# Tuning a minibinder against a DUF5615 protein

The target, a DUF5615 domain-containing protein from Aurantimonadaceae: MVPLNALLDENLAARLATALRHHGCDVLPFPKAWKGTKNGRLLARMSEDGTGCLITTDKNLTYQQTVNGEDVCVIVLPSPRFGDLEPIIANITDALRVIEAGTVISIDADGRFGVHMPKKK

The starting binder, 77 residues long: SEREATIAALRRVRGRLRANLGMTKLEIQVLLVDLWNNHPLSRPLVRAYAAANPPESEAARTLIRLISEEIEELRRQ

Predicted complex (target, then binder):
Amino acid sequence: MVPLNALLDENLAARLATALRHHGCDVLPFPKAWKGTKNGRLLARMSEDGTGCLITTDKNLTYQQTVNGEDVCVIVLPSPRFGDLEPIIANITDALRVIEAGTVISIDADGRFGVHMPKKK
Amino acid sequence: SEREATIAALRRVRGRLRANLGMTKLEIQVLLVDLWNNHPLSRPLVRAYAAANPPESEAARTLIRLISEEIEELRRQ
Repeated sequence: MVPLNALLDENLAARLATALRHHGCDVLPFPKAWKGTKNGRLLARMSEDGTGCLITTDKNLTYQQTVNGEDVCVIVLPSPRFGDLEPIIANITDALRVIEAGTVISIDADGRFGVHMPKKK
Repeated sequence: SEREATIAALRRVRGRLRANLGMTKLEIQVLLVDLWNNHPLSRPLVRAYAAANPPESEAARTLIRLISEEIEELRRQ
């Protein structure tokens, strides 16, 4: 596991970035050139750039496309709303610490983890 | 008790690792997530393994050592 640079999906509350930074997470500014890039294209750009983890609410990433980015991780949150996420901030930071490259961890409202392995060819 | 159940779960994971020292880091991750969800008292162990971030070739041995240390710590409580 890598203590990771994290990129927050554009629809997540700015307060989440602040809270994660207070817990020691390295939350990166979203690159302007990447604005509007979604799904596998975003993950491919992150892998090329060495950016380690996408934090998102897009539950479809657990099922639709391989994360095949090899060294990029995805954390799927239960809600975009900071009020729902505030009780589980520590669980989110722990997920960043434990996730292996190329995997997706989903976190439910109670802070429980689900692991989703990358699809093979 | 919760402590005893956690120690039992840690012993089961350690036994699986001892039986397969070549267990991959991805296979280990599945075991660690199960510990995280079902045995909150094991969470310091999971954090310690993540911080150690061992290479694939050392992952099982590292986790065995950390589990043994955590069992000892839980017994002191």

The site on the target combines a helix carrying D94 and V98, a loop around E100, and a strand carrying R112, F113 and V115. The binder lays its second helix across this surface, with its third helix alongside.

Every structure and binding effect here comes from computation, and none has been measured. Each candidate is built on the baseline, the best design so far, and compared with it.

## R47Q and A50M

Problem: Would the R47Q/A50M candidate bind less well than the baseline?

Solution: Yes, it is predicted to bind less well. On the binder's third helix, R47 forms a salt bridge with target D94, and A50 rests against target V98. The candidate has no reliable pose, so either the lost charge or the added bulk could be responsible.

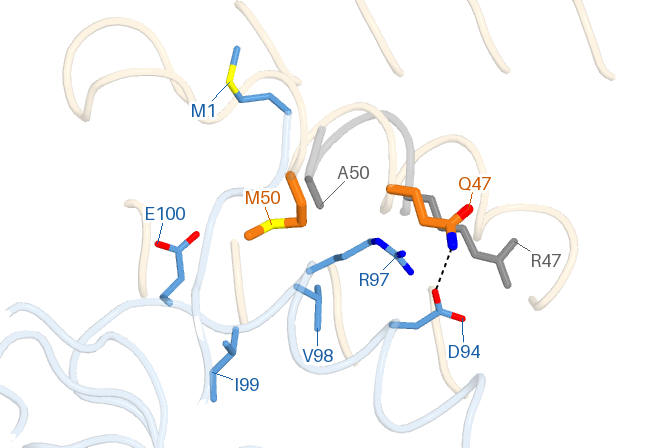
R47Q and A50M near target D94, R97 and V98, with old side chains gray, new ones orange and target residues blue. Only one of the repeated predictions is pictured each time, with dashes for its possible hydrogen bonds; the text goes by what most predictions agree on, which may be fewer bonds.

## V33I and W36E

Problem: If the binder carried V33I and W36E, would binding get stronger?

Solution: No, it is predicted to weaken sharply. On the second helix, V33 lies against target F113 and V115, and W36 against target D94 and F113. No dependable pose emerges. Glutamate would replace a broad ring with a negative charge beside an aspartate, a plausible problem, though V33I may contribute.

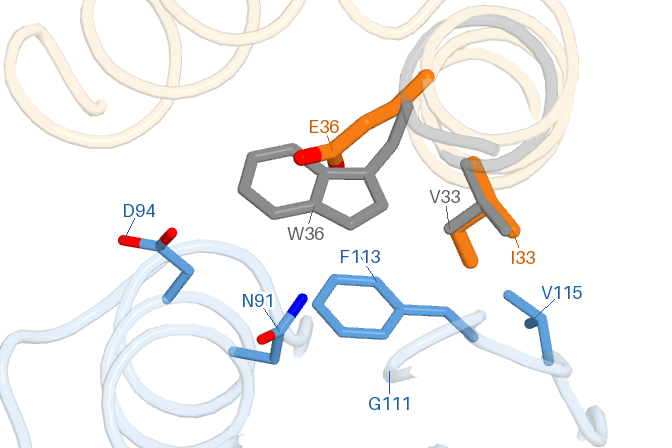
V33I and W36E laid onto the baseline pose, near target D94, F113 and V115.

## W36Q and R43Q

Problem: Suppose W36Q and R43Q are introduced. What happens to binding?

Solution: It is expected to weaken greatly, and the model cannot place the binder with confidence. R43, on the third helix, has no consistent target contact, so suspicion falls on losing the W36 ring. Neither mutation is tested alone.

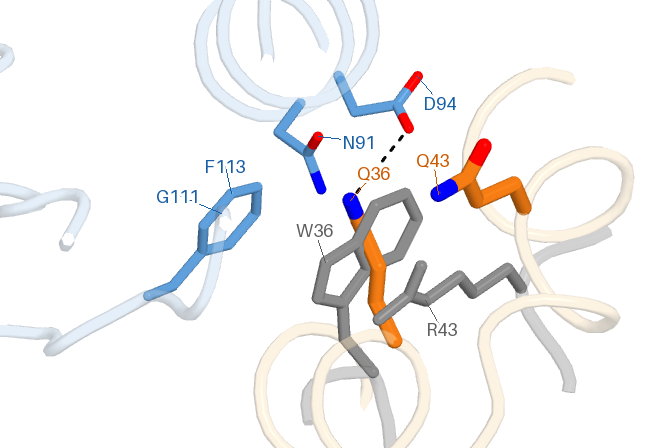
W36Q and R43Q near target N91, D94 and F113.

## R47D

Problem: How does R47D change affinity?

Solution: Predicted affinity drops steeply, and no reliable pose remains. Reversing the charge would turn the attraction to target D94 into repulsion.

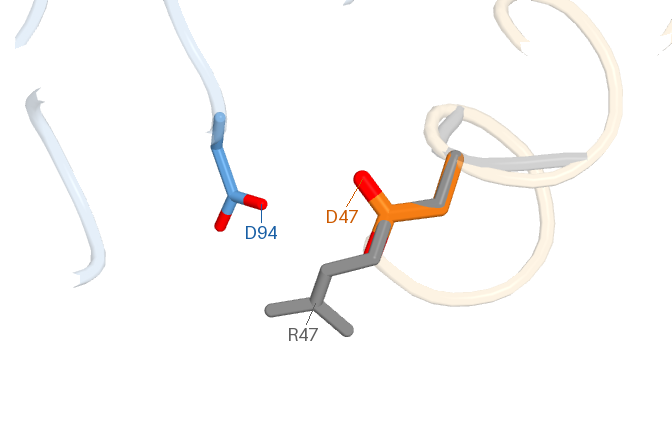
R47D laid onto the baseline pose, beside target D94.

## R47K and A50I

Problem: Would the R47K/A50I candidate bind less well than the baseline?

Solution: Yes, modelled binding is weaker, with an uncertain pose. Lysine keeps the positive charge but lacks arginine's flat, multi-pronged tip for engaging target D94. Isoleucine also adds bulk near target V98, so the cause stays open.

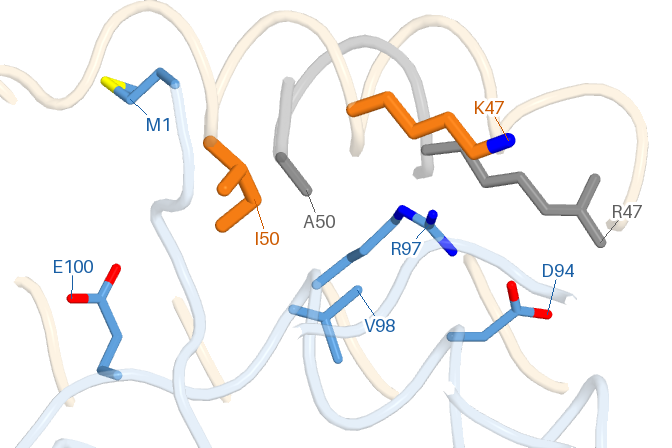
R47K and A50I near target D94, R97 and V98.

## Q29N

Problem: If the binder carried Q29N, would binding get stronger?

Solution: No, computed binding is much weaker. Q29, on the second helix, touches target I99 and E100 and hydrogen-bonds to the E100 backbone. Asparagine yields no trustworthy pose. It may be too short to make that bond and too polar to compensate by packing.

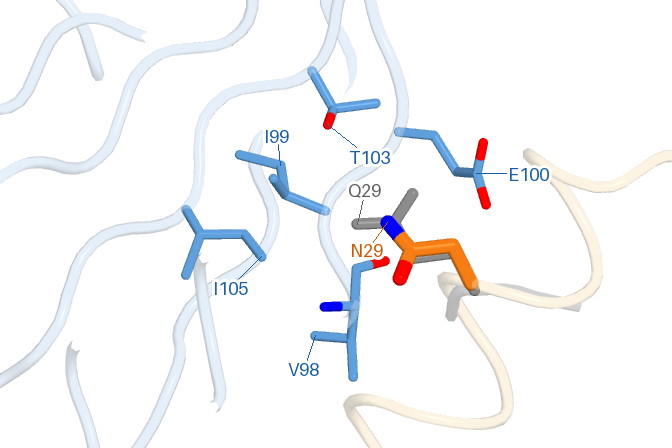
Q29N near target V98, I99, E100 and T103.

## N37Y and A50W

Problem: Suppose N37Y and A50W are introduced. What happens to binding?

Solution: It is predicted to fall a long way. N37, on the second helix, hydrogen-bonds with target R112 and the backbone of target F113. Large rings there and at position 50 may crowd the interface, but without a credible pose neither can be singled out.

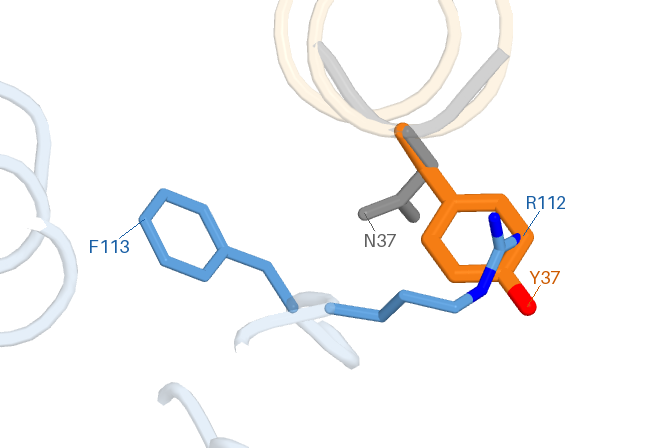
N37Y laid onto the baseline pose, beside target R112 and F113.

## R47H and N53F

Problem: How do R47H and N53F change affinity?

Solution: They lower predicted affinity and leave the pose unresolved. Histidine is shorter than arginine and mostly neutral, making it a poor salt-bridge partner for target D94. The effect of replacing N53, a binder loop residue touching target M1, cannot be separated out.

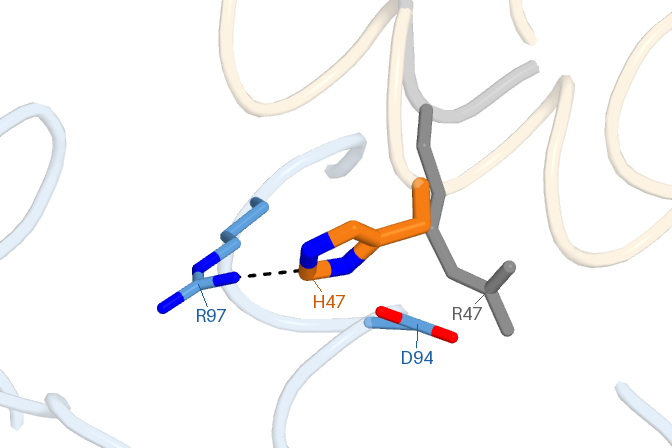
R47H near target D94 and R97.

## N37L

Problem: Would the N37L candidate bind less well than the baseline?

Solution: No, it is predicted to bind about as well. The binder shifts, and L37 trades asparagine's hydrogen bonds for packing against target D94, V98 and F113. Binder N38 now touches target F113, and Q29 gains a hydrogen bond to target E100. Meanwhile, K25 and L26 leave target E100, and Q29 leaves target I99. Gains and losses seem to cancel, and the baseline stays.

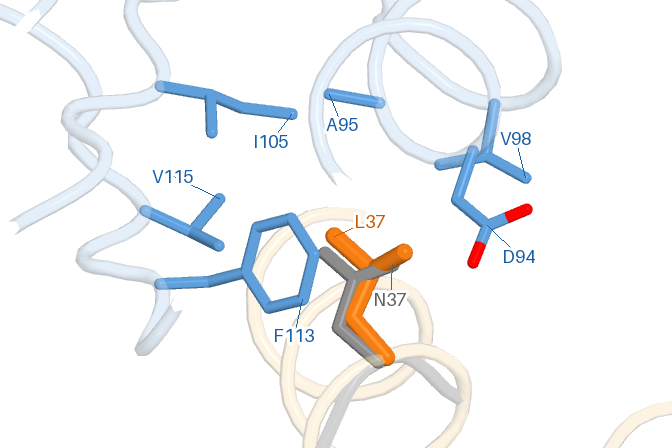
N37L near target D94, V98 and F113, with the old binder laid onto the new pose.

## R43L and V46M

Problem: If the binder carried R43L and V46M, would binding get stronger?

Solution: No, it is expected to weaken instead. V46, on the third helix, sits against target V98, and the longer methionine may fit poorly there. With no reliable pose and R43 also changed, that remains a guess.

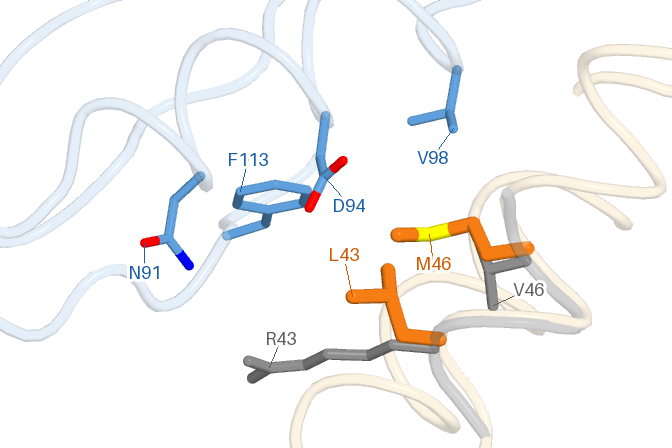
R43L and V46M near target D94, V98 and F113.

## Q29M and A50I

Problem: Suppose Q29M and A50I are introduced. What happens to binding?

Solution: The model predicts little change. M29 gives up the backbone hydrogen bond but keeps touching target I99 and E100, adding V98 and T103. I50 meets target R97 and V98, while K25 loses target E100. Nonpolar packing may make up for the lost bond, but neither mutation is carried forward.

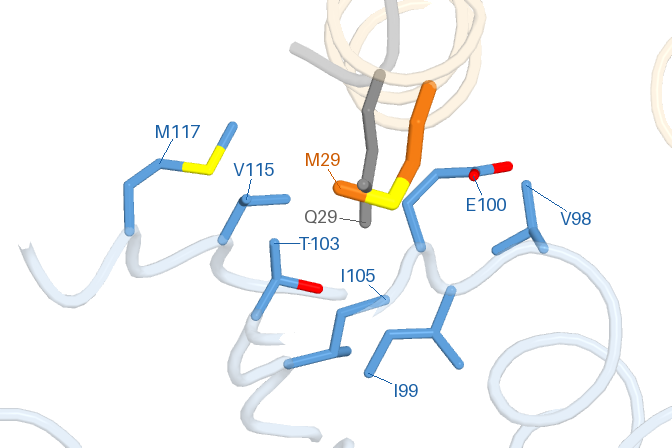
Q29M near target V98, I99, E100 and T103.

## Q29L

Problem: How does Q29L change affinity?

Solution: It raises predicted affinity substantially. Leucine gives up glutamine's backbone hydrogen bond and its contact with target I99, and settles against target V98, E100, T103 and V115. Its branched, nonpolar side chain apparently suits the patch between these valines, and it reaches target V115, which methionine does not. Binder W36 also gains contact with target N91 and a hydrogen bond to target D94. This candidate becomes the baseline.

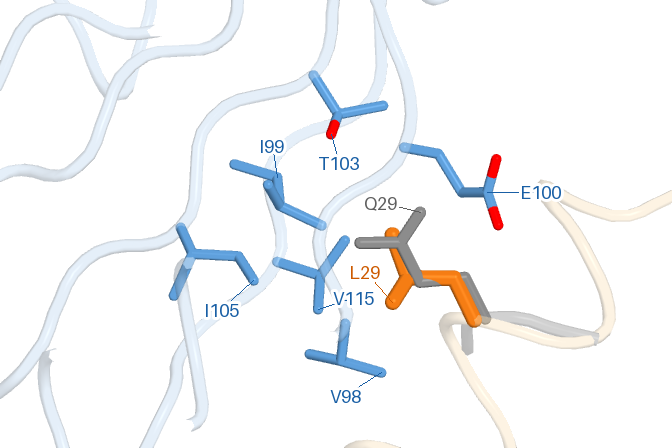
Q29L near target V98, E100, T103 and V115.

## R47T

Problem: Would the R47T candidate bind less well than the new baseline?

Solution: Yes, it is predicted to bind far less well. Threonine removes a positive charge close to target R97, but reduces the salt bridge with target D94 to a hydrogen bond. Hydrogen bonds from binder W36 to target D94 and from binder N38 to target R112 also disappear. Arginine may help hold the wider interface in place.

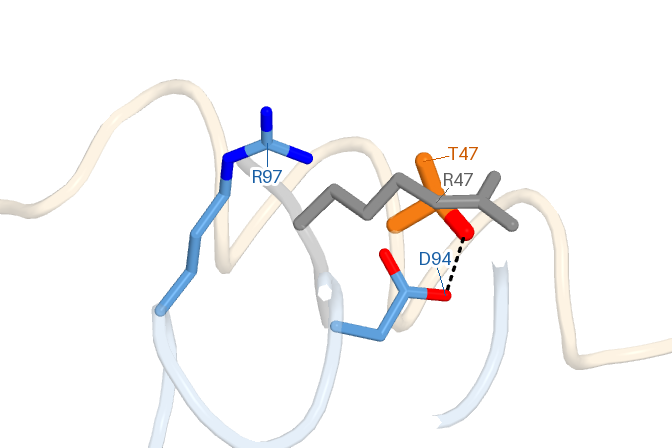
R47T near target D94 and R97.

## L26M and N37E

Problem: If the binder carried L26M and N37E, would binding get stronger?

Solution: No, modelled binding weakens severely, with no dependable pose. L26, on the second helix, normally touches target E100 and M117. Glutamate at 37 might seem a match for target R112, but it cannot donate a side-chain hydrogen bond to the target's backbone. Since N37L manages without that bond, the added charge or L26M may matter more.

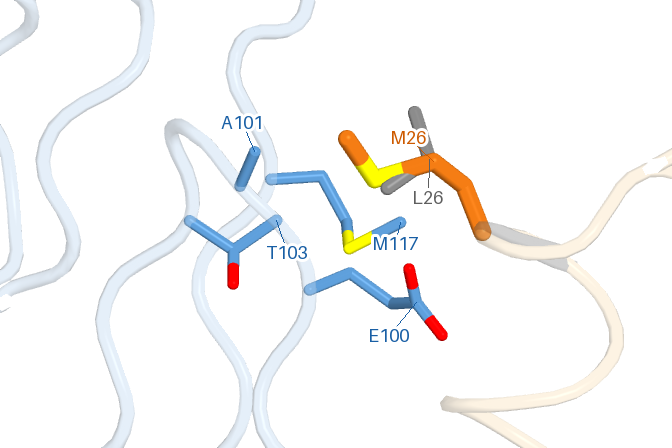
L26M laid onto the baseline pose, near target E100, T103 and M117.

## N38Q and N53Y

Problem: Suppose N38Q and N53Y are introduced. What happens to binding?

Solution: It is expected to become much weaker. N38, on the second helix, hydrogen-bonds to target R112, whereas Q38 only grazes it. Y53 just brushes target M1 and V2, where N53 has no steady partner in this baseline. A50 gains contact with target V98, but W36 loses its hydrogen bond to target D94. The pair appears to trade specific bonds for loose contacts.

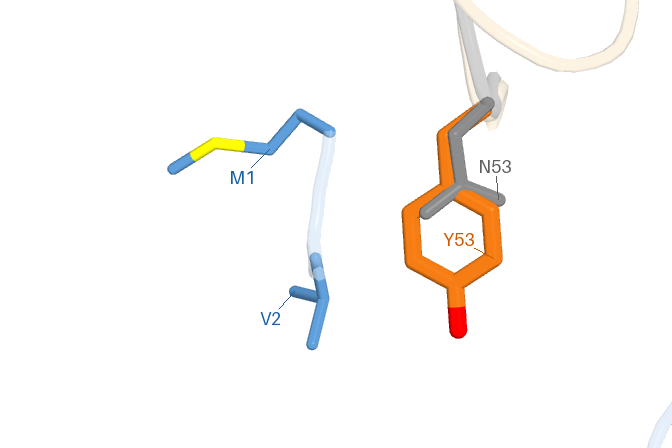
N53Y near target M1 and V2.

## N53W

Problem: How does N53W change affinity?

Solution: It lowers computed affinity considerably. W53 does pack against target M1, but W36 loses its contact with target N91 and its hydrogen bond to target D94. A large ring at the edge may nudge the binder out of its preferred seat.

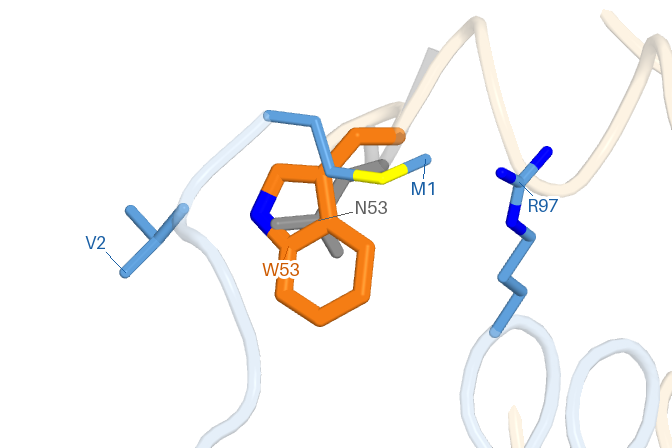
N53W near target M1, V2 and R97.

## R47K

Problem: Would the R47K candidate bind less well than the baseline?

Solution: Yes, the predicted loss is large. Lysine keeps the salt bridge with target D94, yet W36 swaps its hydrogen bond to that residue for one to the target G111 backbone. N38 also loses its bond to target R112. Charge alone seems insufficient, which suggests that arginine's reach and shape matter too.

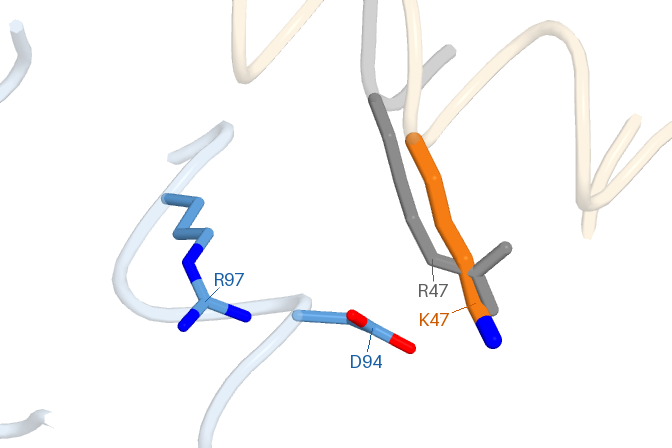
R47K near target D94 and R97.

## V33W

Problem: If the binder carried V33W, would binding get stronger?

Solution: No, it is predicted to weaken greatly, and no convincing pose is found. Valine fits against target F113 and V115, where tryptophan is probably too large to let the helix lie close.

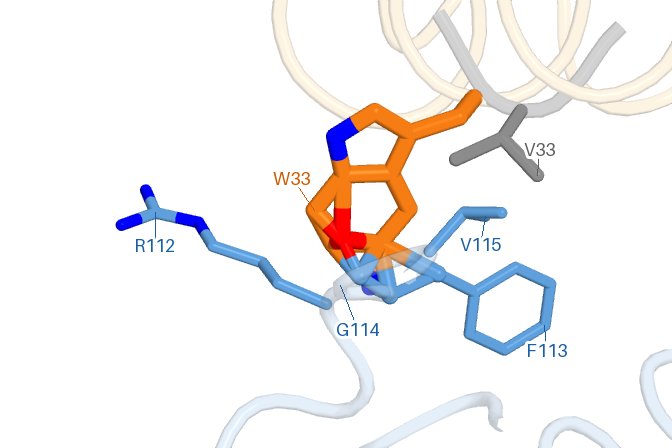
V33W near target F113, G114 and V115.

## L26R and L32I

Problem: Suppose L26R and L32I are introduced. What happens to binding?

Solution: It is predicted to improve. R26 loses leucine's contact with target E100 but keeps M117, adds G102 and T103, and hydrogen-bonds to the target A101 backbone. That may outweigh the like charge of nearby target K120. Position 32, also on the second helix, only skims target V98 before and after, while A50 gains contact with that valine. The contacts point toward R26, though neither mutation is isolated. Both are carried forward.

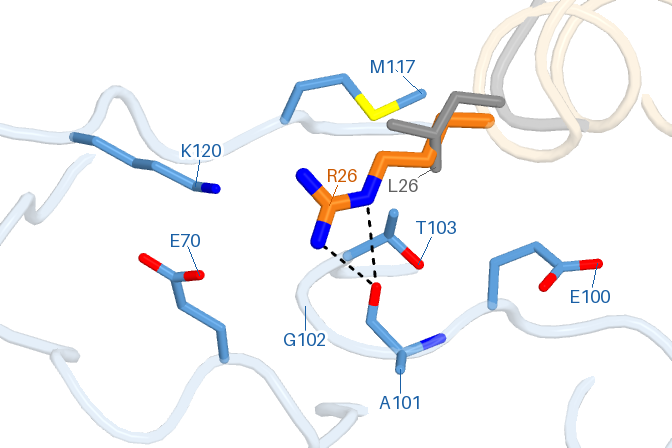
L26R near target A101, G102, T103, M117 and K120.

## The final design

The best design combines L26R, Q29L and L32I. It is predicted to bind far better than the starting binder, with a confidently modelled interface.

Its sequence: SEREATIAALRRVRGRLRANLGMTKREILVLIVDLWNNHPLSRPLVRAYAAANPPESEAARTLIRLISEEIEELRRQ

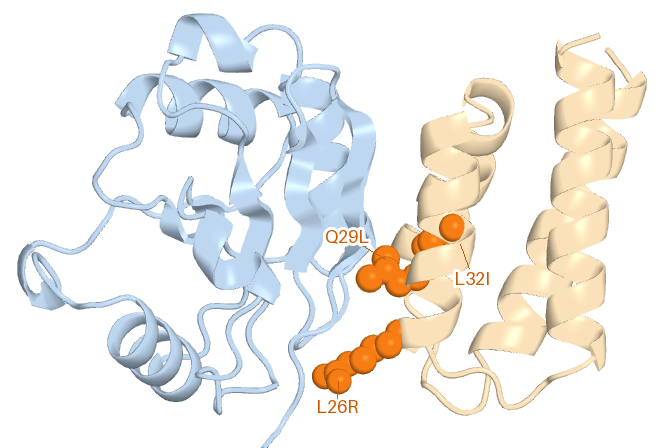
The final complex, with the target pale blue, the binder pale orange and the mutated side chains as orange spheres.

## What this target wants

The predictions favor a nonpolar center along the binder's second helix. Leucine at 29 fits against target V98, T103 and V115, a compact valine at 33 meets target F113 and V115, and tryptophan at 36 spans target N91, D94 and F113.

Around that center, they favor precise polar contacts. Arginine at 47 pairs with target D94, and even lysine is a poor substitute. Asparagines at 37 and 38 engage the target strand at R112, although leucine is tolerated at 37 in the starting design. Arginine at 26, tested only alongside L32I, reaches the target backbone at A101.

The models argue against replacing R47, putting a short polar residue at 29, or adding tryptophan at 33 or 53. Every candidate that replaces W36 also fares poorly, and several others with lower predicted affinity lose its hydrogen bond to target D94. A new contact at the edge looks worthwhile only if it leaves these central ones intact.